Q: This site on an FeS cluster biogenesis domain-containing protein from Nitrospirota sets greasy and aromatic side chains beside lysines and a glycine-rich loop. How does a helical minibinder cover the nonpolar surface while satisfying the polar groups around it?

The target is: MNTPDTTTPAPVVTLSESAVKEVKRLINVQGMTEGGLRLGVKGGGCSGLSYTINFDDKIGQYDAVYDIEGIKVIVDAKSAIYLQGTQLDFQKDLMGGQFKFVNPNANKTCGCGESFSA

The starting binder is: SAEQLRRILALLLRFVRLAIEARGADDEDDLEAAIEDFLDAITDDNDDDEDMFEALVEPLLEMAKNDPEISPEDYRLLKLLRNVLRRRKRRRAS

In silico complex, binder last:
């Protein structure tokens, strides 16, 4: 009997319950039936790396695609490496809140919450 | 942690192998060409992204050198990736 393939990595990123709710709300409000949530990391920013969050209807050759609570989550190959073990959270405030990445392995984050170093 | 680095390496090499498969690469020159195509696609000619990626790959290679759980095949692919990244960096500097 073959065990499940353990060489295939688990989803590189998770979504908090609040993030799932907010993403589903945005998909519903904007009528985005064919798209997904694209999460990424780019070079630059105050710590040398920056998170990106977008809705995207295109999936490239080197994109990892995950189904998380019914949400299609798209991560490019480069970004997947940096997002490994992170969680996307939605932190509510008086203006409706904002998405933030929580990375327990990060050394520090920029004060703006949009950049980090590993 | 070594386990975290192994997971990162496995994910990285999965994408490298997808690029090799897409190109149908069978020999070393074809493997390097596939890696070039891969890097072009994921960095979109952005020097900062490529520098970020190289900074990740160098410690992974050092870890894999002495790790008995890393297959010789995986180590070879990682080494080719690092070599291609270094070559691309030299081209940018000239």
């Amino acid at each position: 009997m073959n065990t499940p393939d353990t060489t295939t990595p688990a989803p590189v990123v998770t979504l908090s319950e609040s993030a799932v709710k907010e993403v589903k709300r945005l998909i519903n409000v904007q009528g985005m039936t064919e798209g997904g949530l694209r999460l990424g990391v780019k070079g630059g920013g105050c710590s040398g790396l920056s998170y990106t969050i977008n809705f995207d209807d295109k999936i490239g050759q080197y994109d990892a695609v995950y189904d998380i609570e019914g949400i299609k989550v798209i991560v490019d190959a480069k970004s997947a490496i940096y997002l490994q073990g992170t969680q996307l959270d939605f932190q509510k405030d008086l203006m409706g809140g904002q998405f933030k990445f929580v990375n327990p392995n990060a050394n520090k984050t920029c004060g703006c919450g949009e950049s980090f170093s590993a | 942690s070594a386990e975290q680095l192994r997971r990162i390496l496995a994910l990285l090499l999965r994408f490298v192998r997808l690029a090799i498969e897409a190109r149908g690469a069978d020999d070393e020159d074809d493997l390097e060409a596939a890696i070039e195509d891969f890097l072009d696609a994921i960095t979109d000619d952005n020097d900062d992204d490529e520098d970020m990626f190289e900074a990740l790959v160098e410690p992974l290679l050092e870890m894999a050198k002495n790790d008995p759980e890393i297959s010789p095949e995986d180590y070879r692919l990682l080494k080719l990736l690092r070599n291609v990244l270094r070559r691309r960096k030299r081209r940018r500097a000239s």

A: Its first helix lies across the target's Tyr62, Ala77 and Ile81, its second meets Tyr62 and Lys78, and its third reaches Gly43 and Tyr82. All structures and binding changes here are computed, not measured. Mutations are always in the binder, and each mutant is compared with the running best, initially the starting sequence.

Q: What comes of leucine in place of Gln4 and tyrosine in place of Phe15?

A: Predicted affinity is about unchanged, so neither is kept. Position 4 stays peripheral, and the new ring retains the target's Ala77 but loses Tyr62 and Ala64.

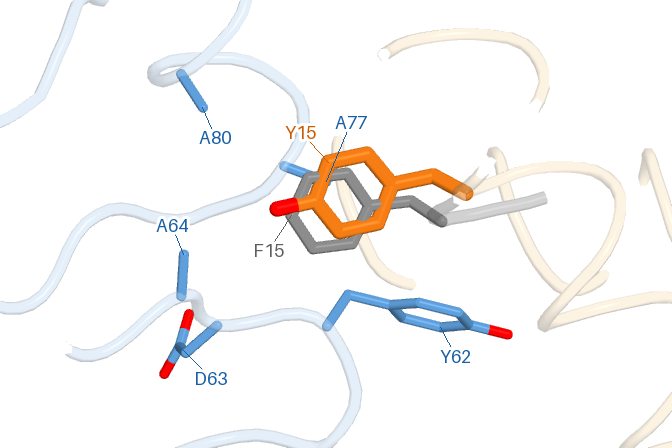
Tyrosine in place of Phe15 near Tyr62 and Ala77, with the old side chain gray, the new one orange and target residues blue. The close-ups each come from a single predicted structure, whose polar contacts are dashed; the text follows the consensus of the predictions, so the two can differ.

Q: And tyrosine in place of Phe15 with arginine in place of Leu18?

A: The pair is predicted to be tolerated, without gain. The tyrosine rests against the target's Ala77 and Ala80, while the arginine, like the leucine, finds no lasting partner.

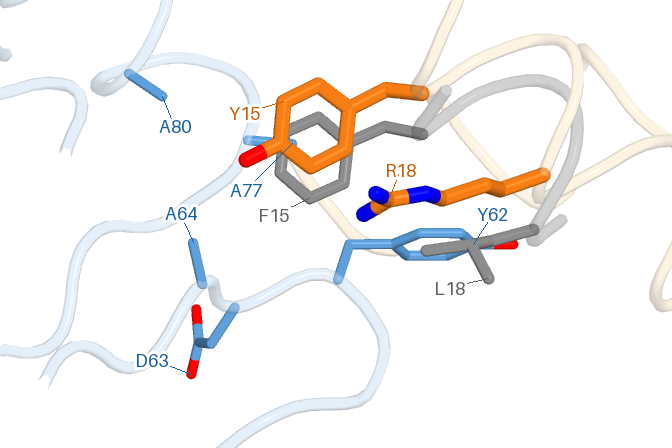
Tyrosine in place of Phe15 and arginine in place of Leu18, with the target's Tyr62, Ala77 and Ala80.

Q: What about tyrosine in place of Phe15 and glutamine in place of Met52?

A: Binding is expected to stay similar. Methionine nestles among the target's Val41, Leu49, Lys78 and Tyr82, whereas glutamine only skims that area, suggesting that methionine's packing contributes little overall.

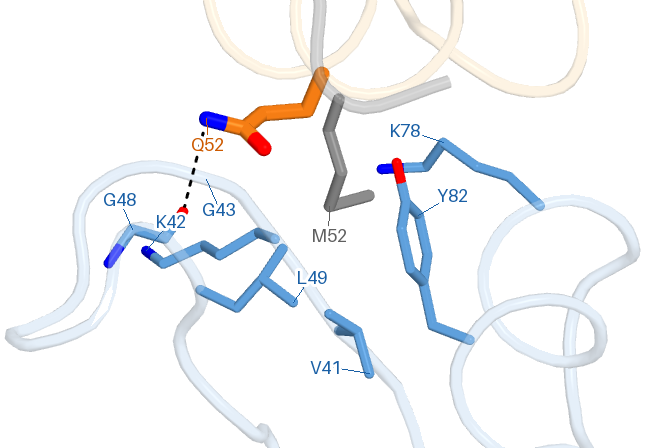
Glutamine in place of Met52, near the target's Leu49 and Tyr82.

Q: Suppose tyrosine in place of Phe15 accompanies leucine in place of Met52?

A: Predicted affinity hardly moves, and the starting sequence remains the running best. Leucine preserves contact with the target's Leu49 and Tyr82, including the backbone hydrogen bond to Tyr82.

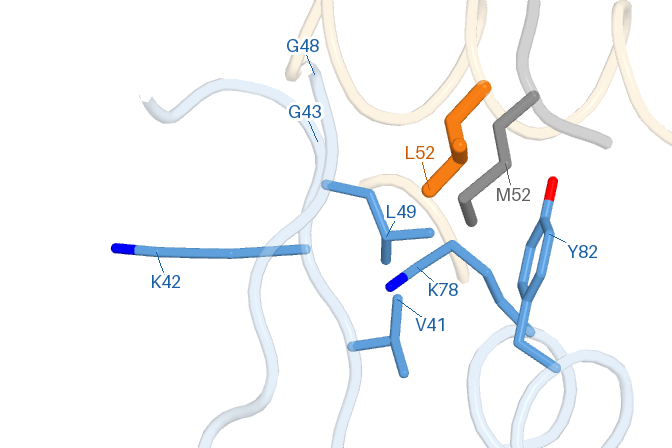
Leucine in place of Met52, near the target's Lys42, Leu49 and Tyr82.

Q: How about glutamine in place of Arg14 and arginine in place of Leu18?

A: This mutant is expected to be a stronger binder and becomes the running best. Position 14 only brushes the target either way, but Arg18 now donates hydrogen bonds to the target backbone at Gln61 and Asp63. That may explain the gain, though the same arginine found no partner earlier, so Gln14 could matter too.

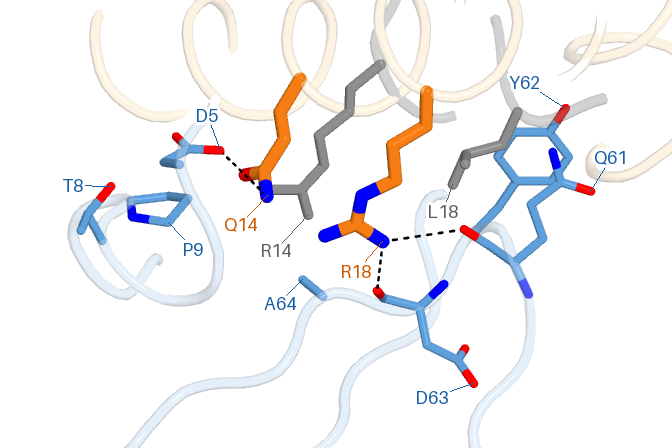
Arginine in place of Leu18 and glutamine in place of Arg14, with the target's Asp5, Gln61 and Asp63.

Q: What follows from glutamine in place of Arg7 and methionine in place of Leu12?

A: Predicted affinity is lower. Position 12 loses a light touch on the target's Ile81, and position 7 stays marginal, so the contacts explain little.

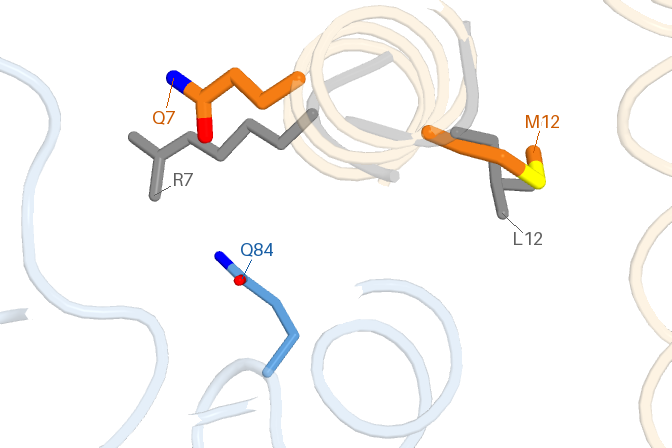
Glutamine in place of Arg7 and methionine in place of Leu12, with the old binder overlaid on the new pose and the target's Gln84.

Q: And arginine in place of Phe15 with leucine in place of Ala22?

A: They are predicted to destabilize the complex severely, and no reliable pose emerges. Phenylalanine covers the target's Tyr62, Ala64 and Ala77, a patch that probably suits a charge poorly, though the bulkier Leu22 may share the blame.

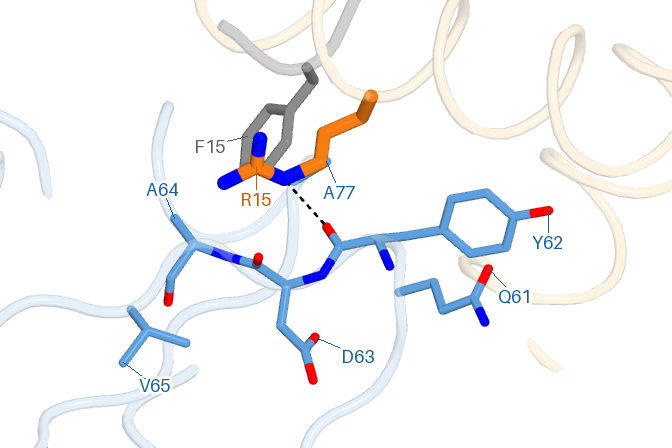
Arginine in place of Phe15, near the target's Tyr62, Ala64 and Ala77.

Q: What about lysine in place of Ile8 and tyrosine in place of Phe15?

A: The pair is predicted to be advantageous, and both are carried forward. Lysine keeps isoleucine's contact with the target's Ile81 and adds a hydrogen bond to its backbone, while tyrosine holds Tyr62 and Ala77. Since the earlier tyrosine mutants brought no gain, lysine is the likelier contributor.

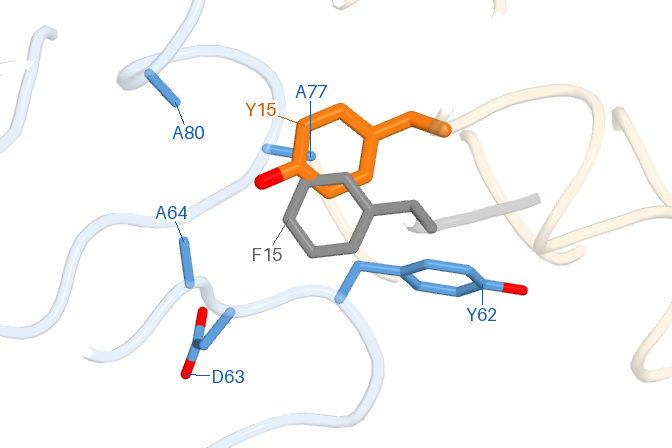
Tyrosine in place of Phe15, beside the target's Tyr62 and Ala77.

Q: How do lysine in place of Ile42 and valine in place of Asp49 fare?

A: Predicted affinity is far lower. Valine forfeits aspartate's salt bridge to the target's Lys78 and its hydrogen bond to the Gly43 backbone. The new lysine loses the target's Tyr62 and lies against Lys78, where like charges may repel.

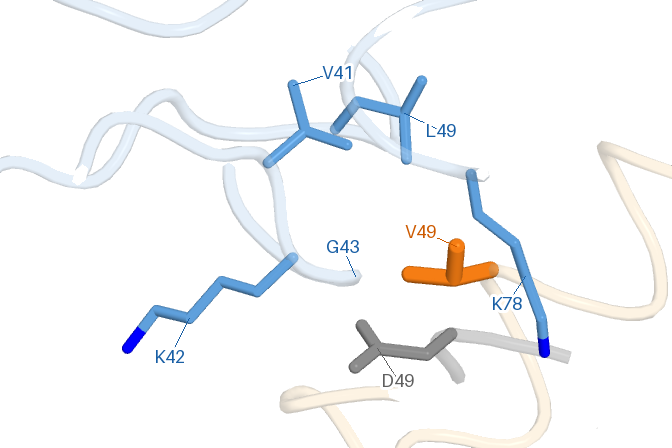
Valine in place of Asp49, near the target's Lys42, Gly43 and Lys78.

Q: And isoleucine in place of Leu12 with valine in place of Met52?

A: A much weaker binder is expected. Isoleucine still meets the target's Ile81 and valine keeps Leu49 and Tyr82, but the binder's Lys8 loses its bond to Ile81. Both newcomers branch at the beta carbon, which may sit poorly in these helices.

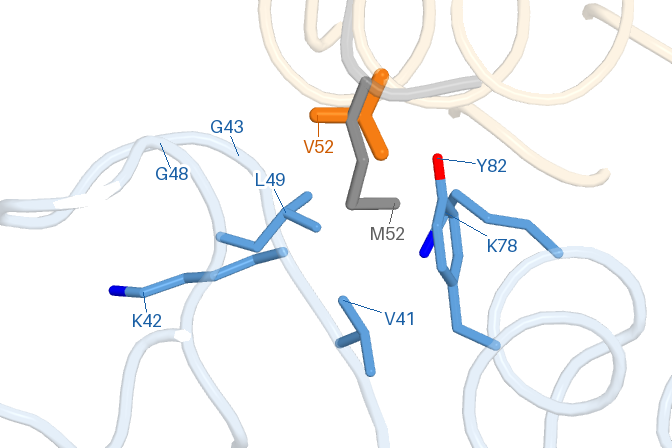
Valine in place of Met52, near the target's Leu49 and Tyr82.

Q: What happens with glutamine in place of Phe53 and phenylalanine in place of Leu56?

A: They are predicted to destabilize the complex. Position 53 loses the target's Lys78, and although the new ring at 56 still meets Ile81 and Tyr82, the pose shifts. The binder's Asp48 and Asp49 both release the target's Gly43, which may be the cost.

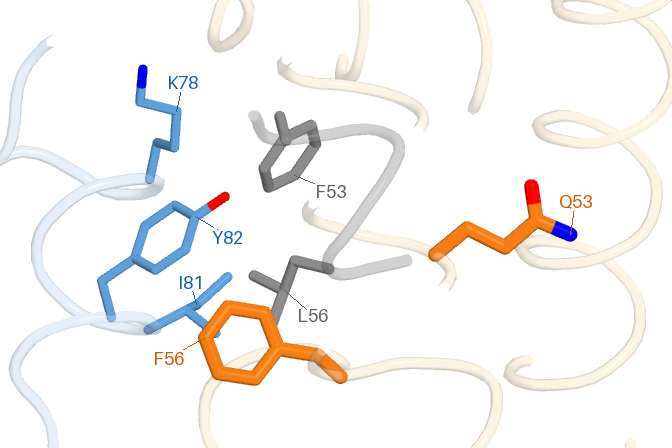
Phenylalanine in place of Leu56 and glutamine in place of Phe53, with the target's Lys78, Ile81 and Tyr82.

Q: What of methionine in place of Tyr15 and valine in place of Arg18?

A: This is predicted to be damaging. Methionine trades the target's Tyr62 for Ile81, and valine lacks even arginine's glancing contact with Gln61 and Tyr62. The binder's hold on that edge presumably loosens.

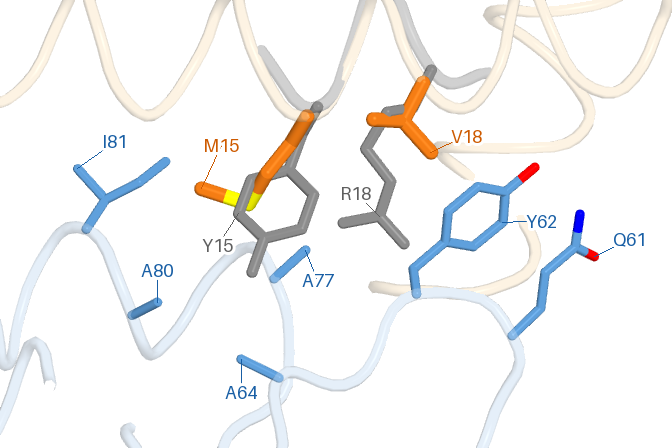
Methionine in place of Tyr15 and valine in place of Arg18, with the target's Gln61, Tyr62 and Ile81.

Q: And valine in place of Ala41 with glycine in place of Met52?

A: Together they are predicted to stabilize the complex greatly, giving a new running best. Valine offers the target's Tyr62 more nonpolar surface than alanine. Glycine sheds methionine's packing but keeps the backbone hydrogen bond to Tyr82, perhaps letting the target's glycine-rich loop settle closer. Neither mutation can be credited alone.

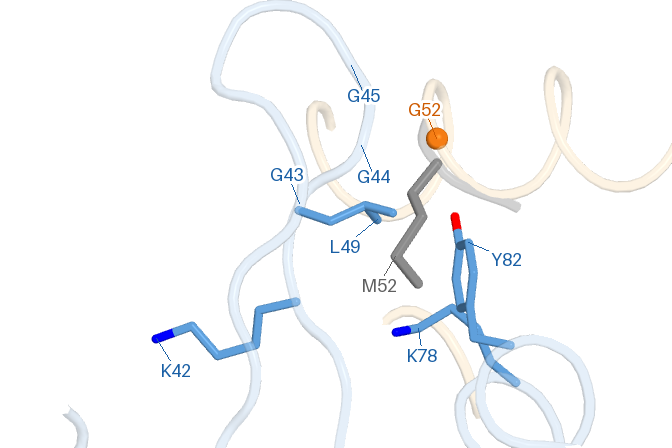
Glycine in place of Met52, near the target's Gly43, Gly45 and Tyr82.

Q: How about arginine in place of Lys8 and glutamate in place of Arg18?

A: Predicted affinity drops. Lys8 now bonds to the target backbone at both Ile81 and Tyr82, and arginine misses the latter. Glutamate cannot donate Arg18's hydrogen bond to the target's Gln61 backbone, so either loss could matter.

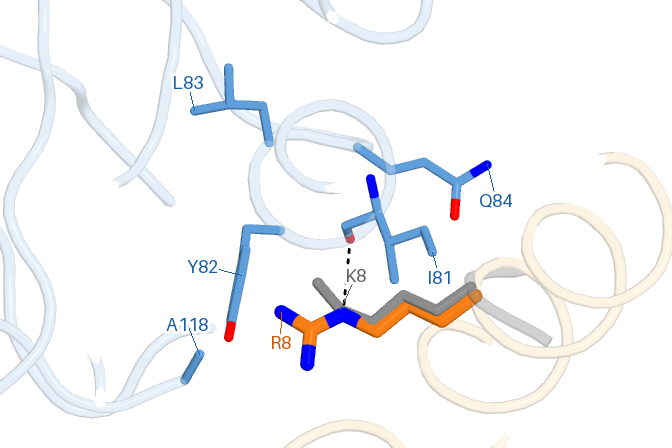
Arginine in place of Lys8, near the target's Ile81, Tyr82 and Gln84.

Q: And methionine in place of Phe38 with asparagine in place of Gly52?

A: The mutant is expected to be a far weaker binder. Methionine keeps the target's Tyr62 but loses Ala77. Asparagine meets the target's Leu49 while the binder's Asp48 loses its bonds to Gly45, consistent with a side chain at 52 crowding the loop.

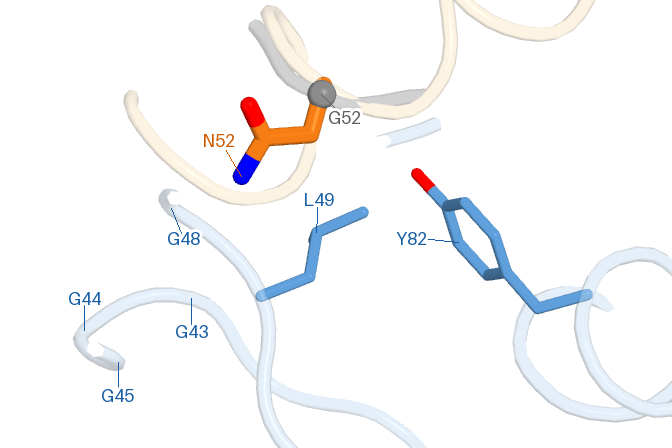
Asparagine in place of Gly52, near the target's Gly45, Leu49 and Tyr82.

Q: What about phenylalanine in place of Tyr15 and arginine in place of Asp49?

A: The pair is predicted to be highly damaging. Phenylalanine preserves the ring contacts with the target's Tyr62 and Ala77. Arginine is the likelier cause, since it loses the Gly43 hydrogen bond and brings positive charge close to the target's Lys78.

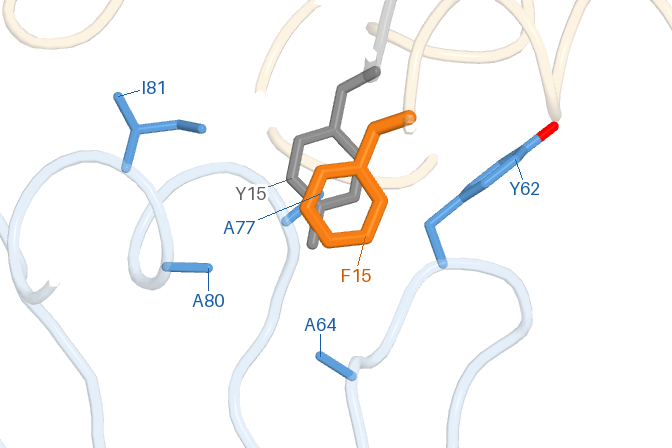
Phenylalanine in place of Tyr15, beside the target's Tyr62, Ala77 and Ala80.

Q: And leucine in place of Gln4 with glutamine in place of Lys8?

A: These are predicted to be tolerated, leaving the running best as it is. Leucine settles against the target's Gln84, and glutamine still bonds to the Ile81 backbone, though not to Tyr82. Position 8 may need a donor more than a charge.

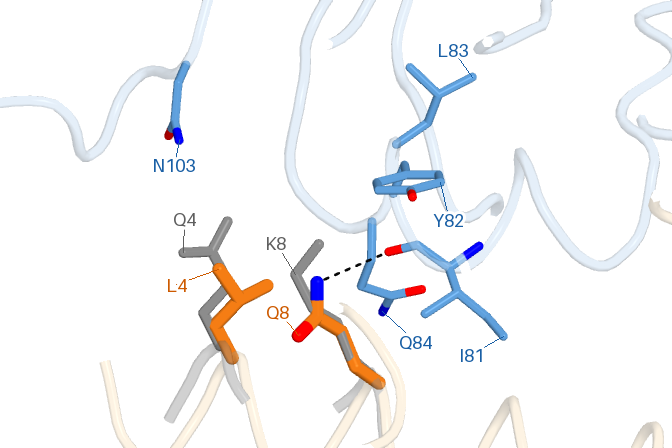
Glutamine in place of Lys8 and leucine in place of Gln4, with the target's Ile81, Tyr82 and Gln84.

Q: What comes of valine in place of Leu12 and leucine in place of Val41?

A: Predicted affinity falls sharply. The two positions still touch the target's Ile81 and Tyr62 respectively, but the binder's Ile42 loses Tyr62 and its Lys8 loses the bond to Tyr82. Altered side-chain size may be unseating these neighbors.

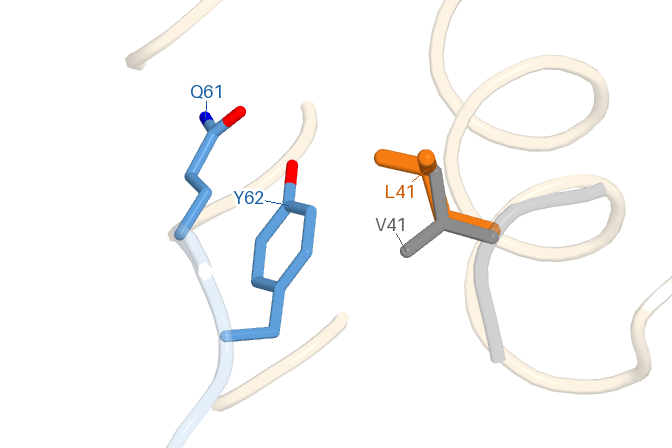
Leucine in place of Val41, near the target's Gln61 and Tyr62.

Q: And alanine in place of Lys8 with serine in place of Asp48?

A: They are predicted to destabilize the complex strongly. Alanine cannot make lysine's hydrogen bonds. Aspartate bonds to the target backbone at Gly45 and Cys46, and to Ser47, whereas the shorter, neutral serine only grazes the loop. Both losses probably count.

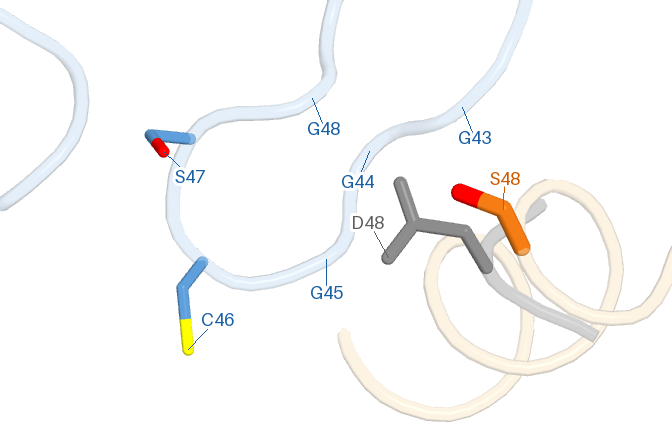
Serine in place of Asp48, beside the target's loop from Gly43 to Gly48.

Q: Which design comes out best overall?

A: The one carrying Lys8, Gln14, Tyr15, Arg18, Val41 and Gly52. Its modelled interface is confident, and it is expected to be a far stronger binder than the start.

Its sequence is: SAEQLRRKLALLLQYVRRAIEARGADDEDDLEAAIEDFLDVITDDNDDDEDGFEALVEPLLEMAKNDPEISPEDYRLLKLLRNVLRRRKRRRAS

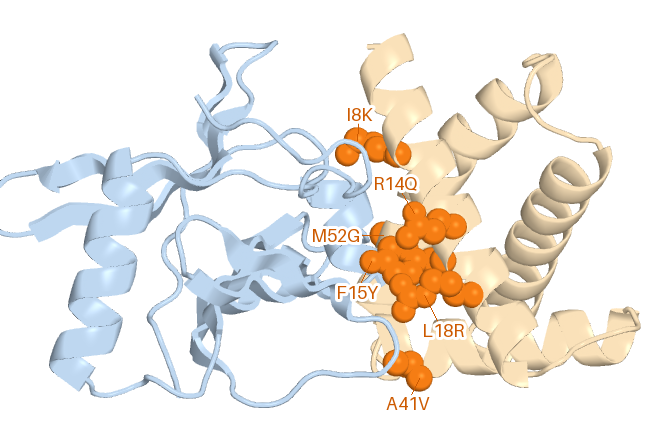
The final complex, with the target pale blue, the binder pale orange and side chains differing from the start as orange spheres.

Q: So what does this target want from a binder?

A: Mutations came in pairs, so single positions are inferences. The predictions favor a nonpolar center: an aromatic ring at binder position 15, with Phe38, Val41 and Ile42, around the target's Tyr62 and Ala77, and leucines at 11, 12 and 56 against its Ile81.

Around that center they favor partners for the target's backbone: a donor such as lysine or glutamine at 8, arginine at 18, and aspartates at 48 and 49 facing the glycine-rich loop and Lys78. Glycine at 52, paired with Val41, appears to leave that loop room.

They disfavor positive charge at 15 or beside the target's Lys78, beta-branching at 12, more bulk at 41 or 56, and losing either aspartate.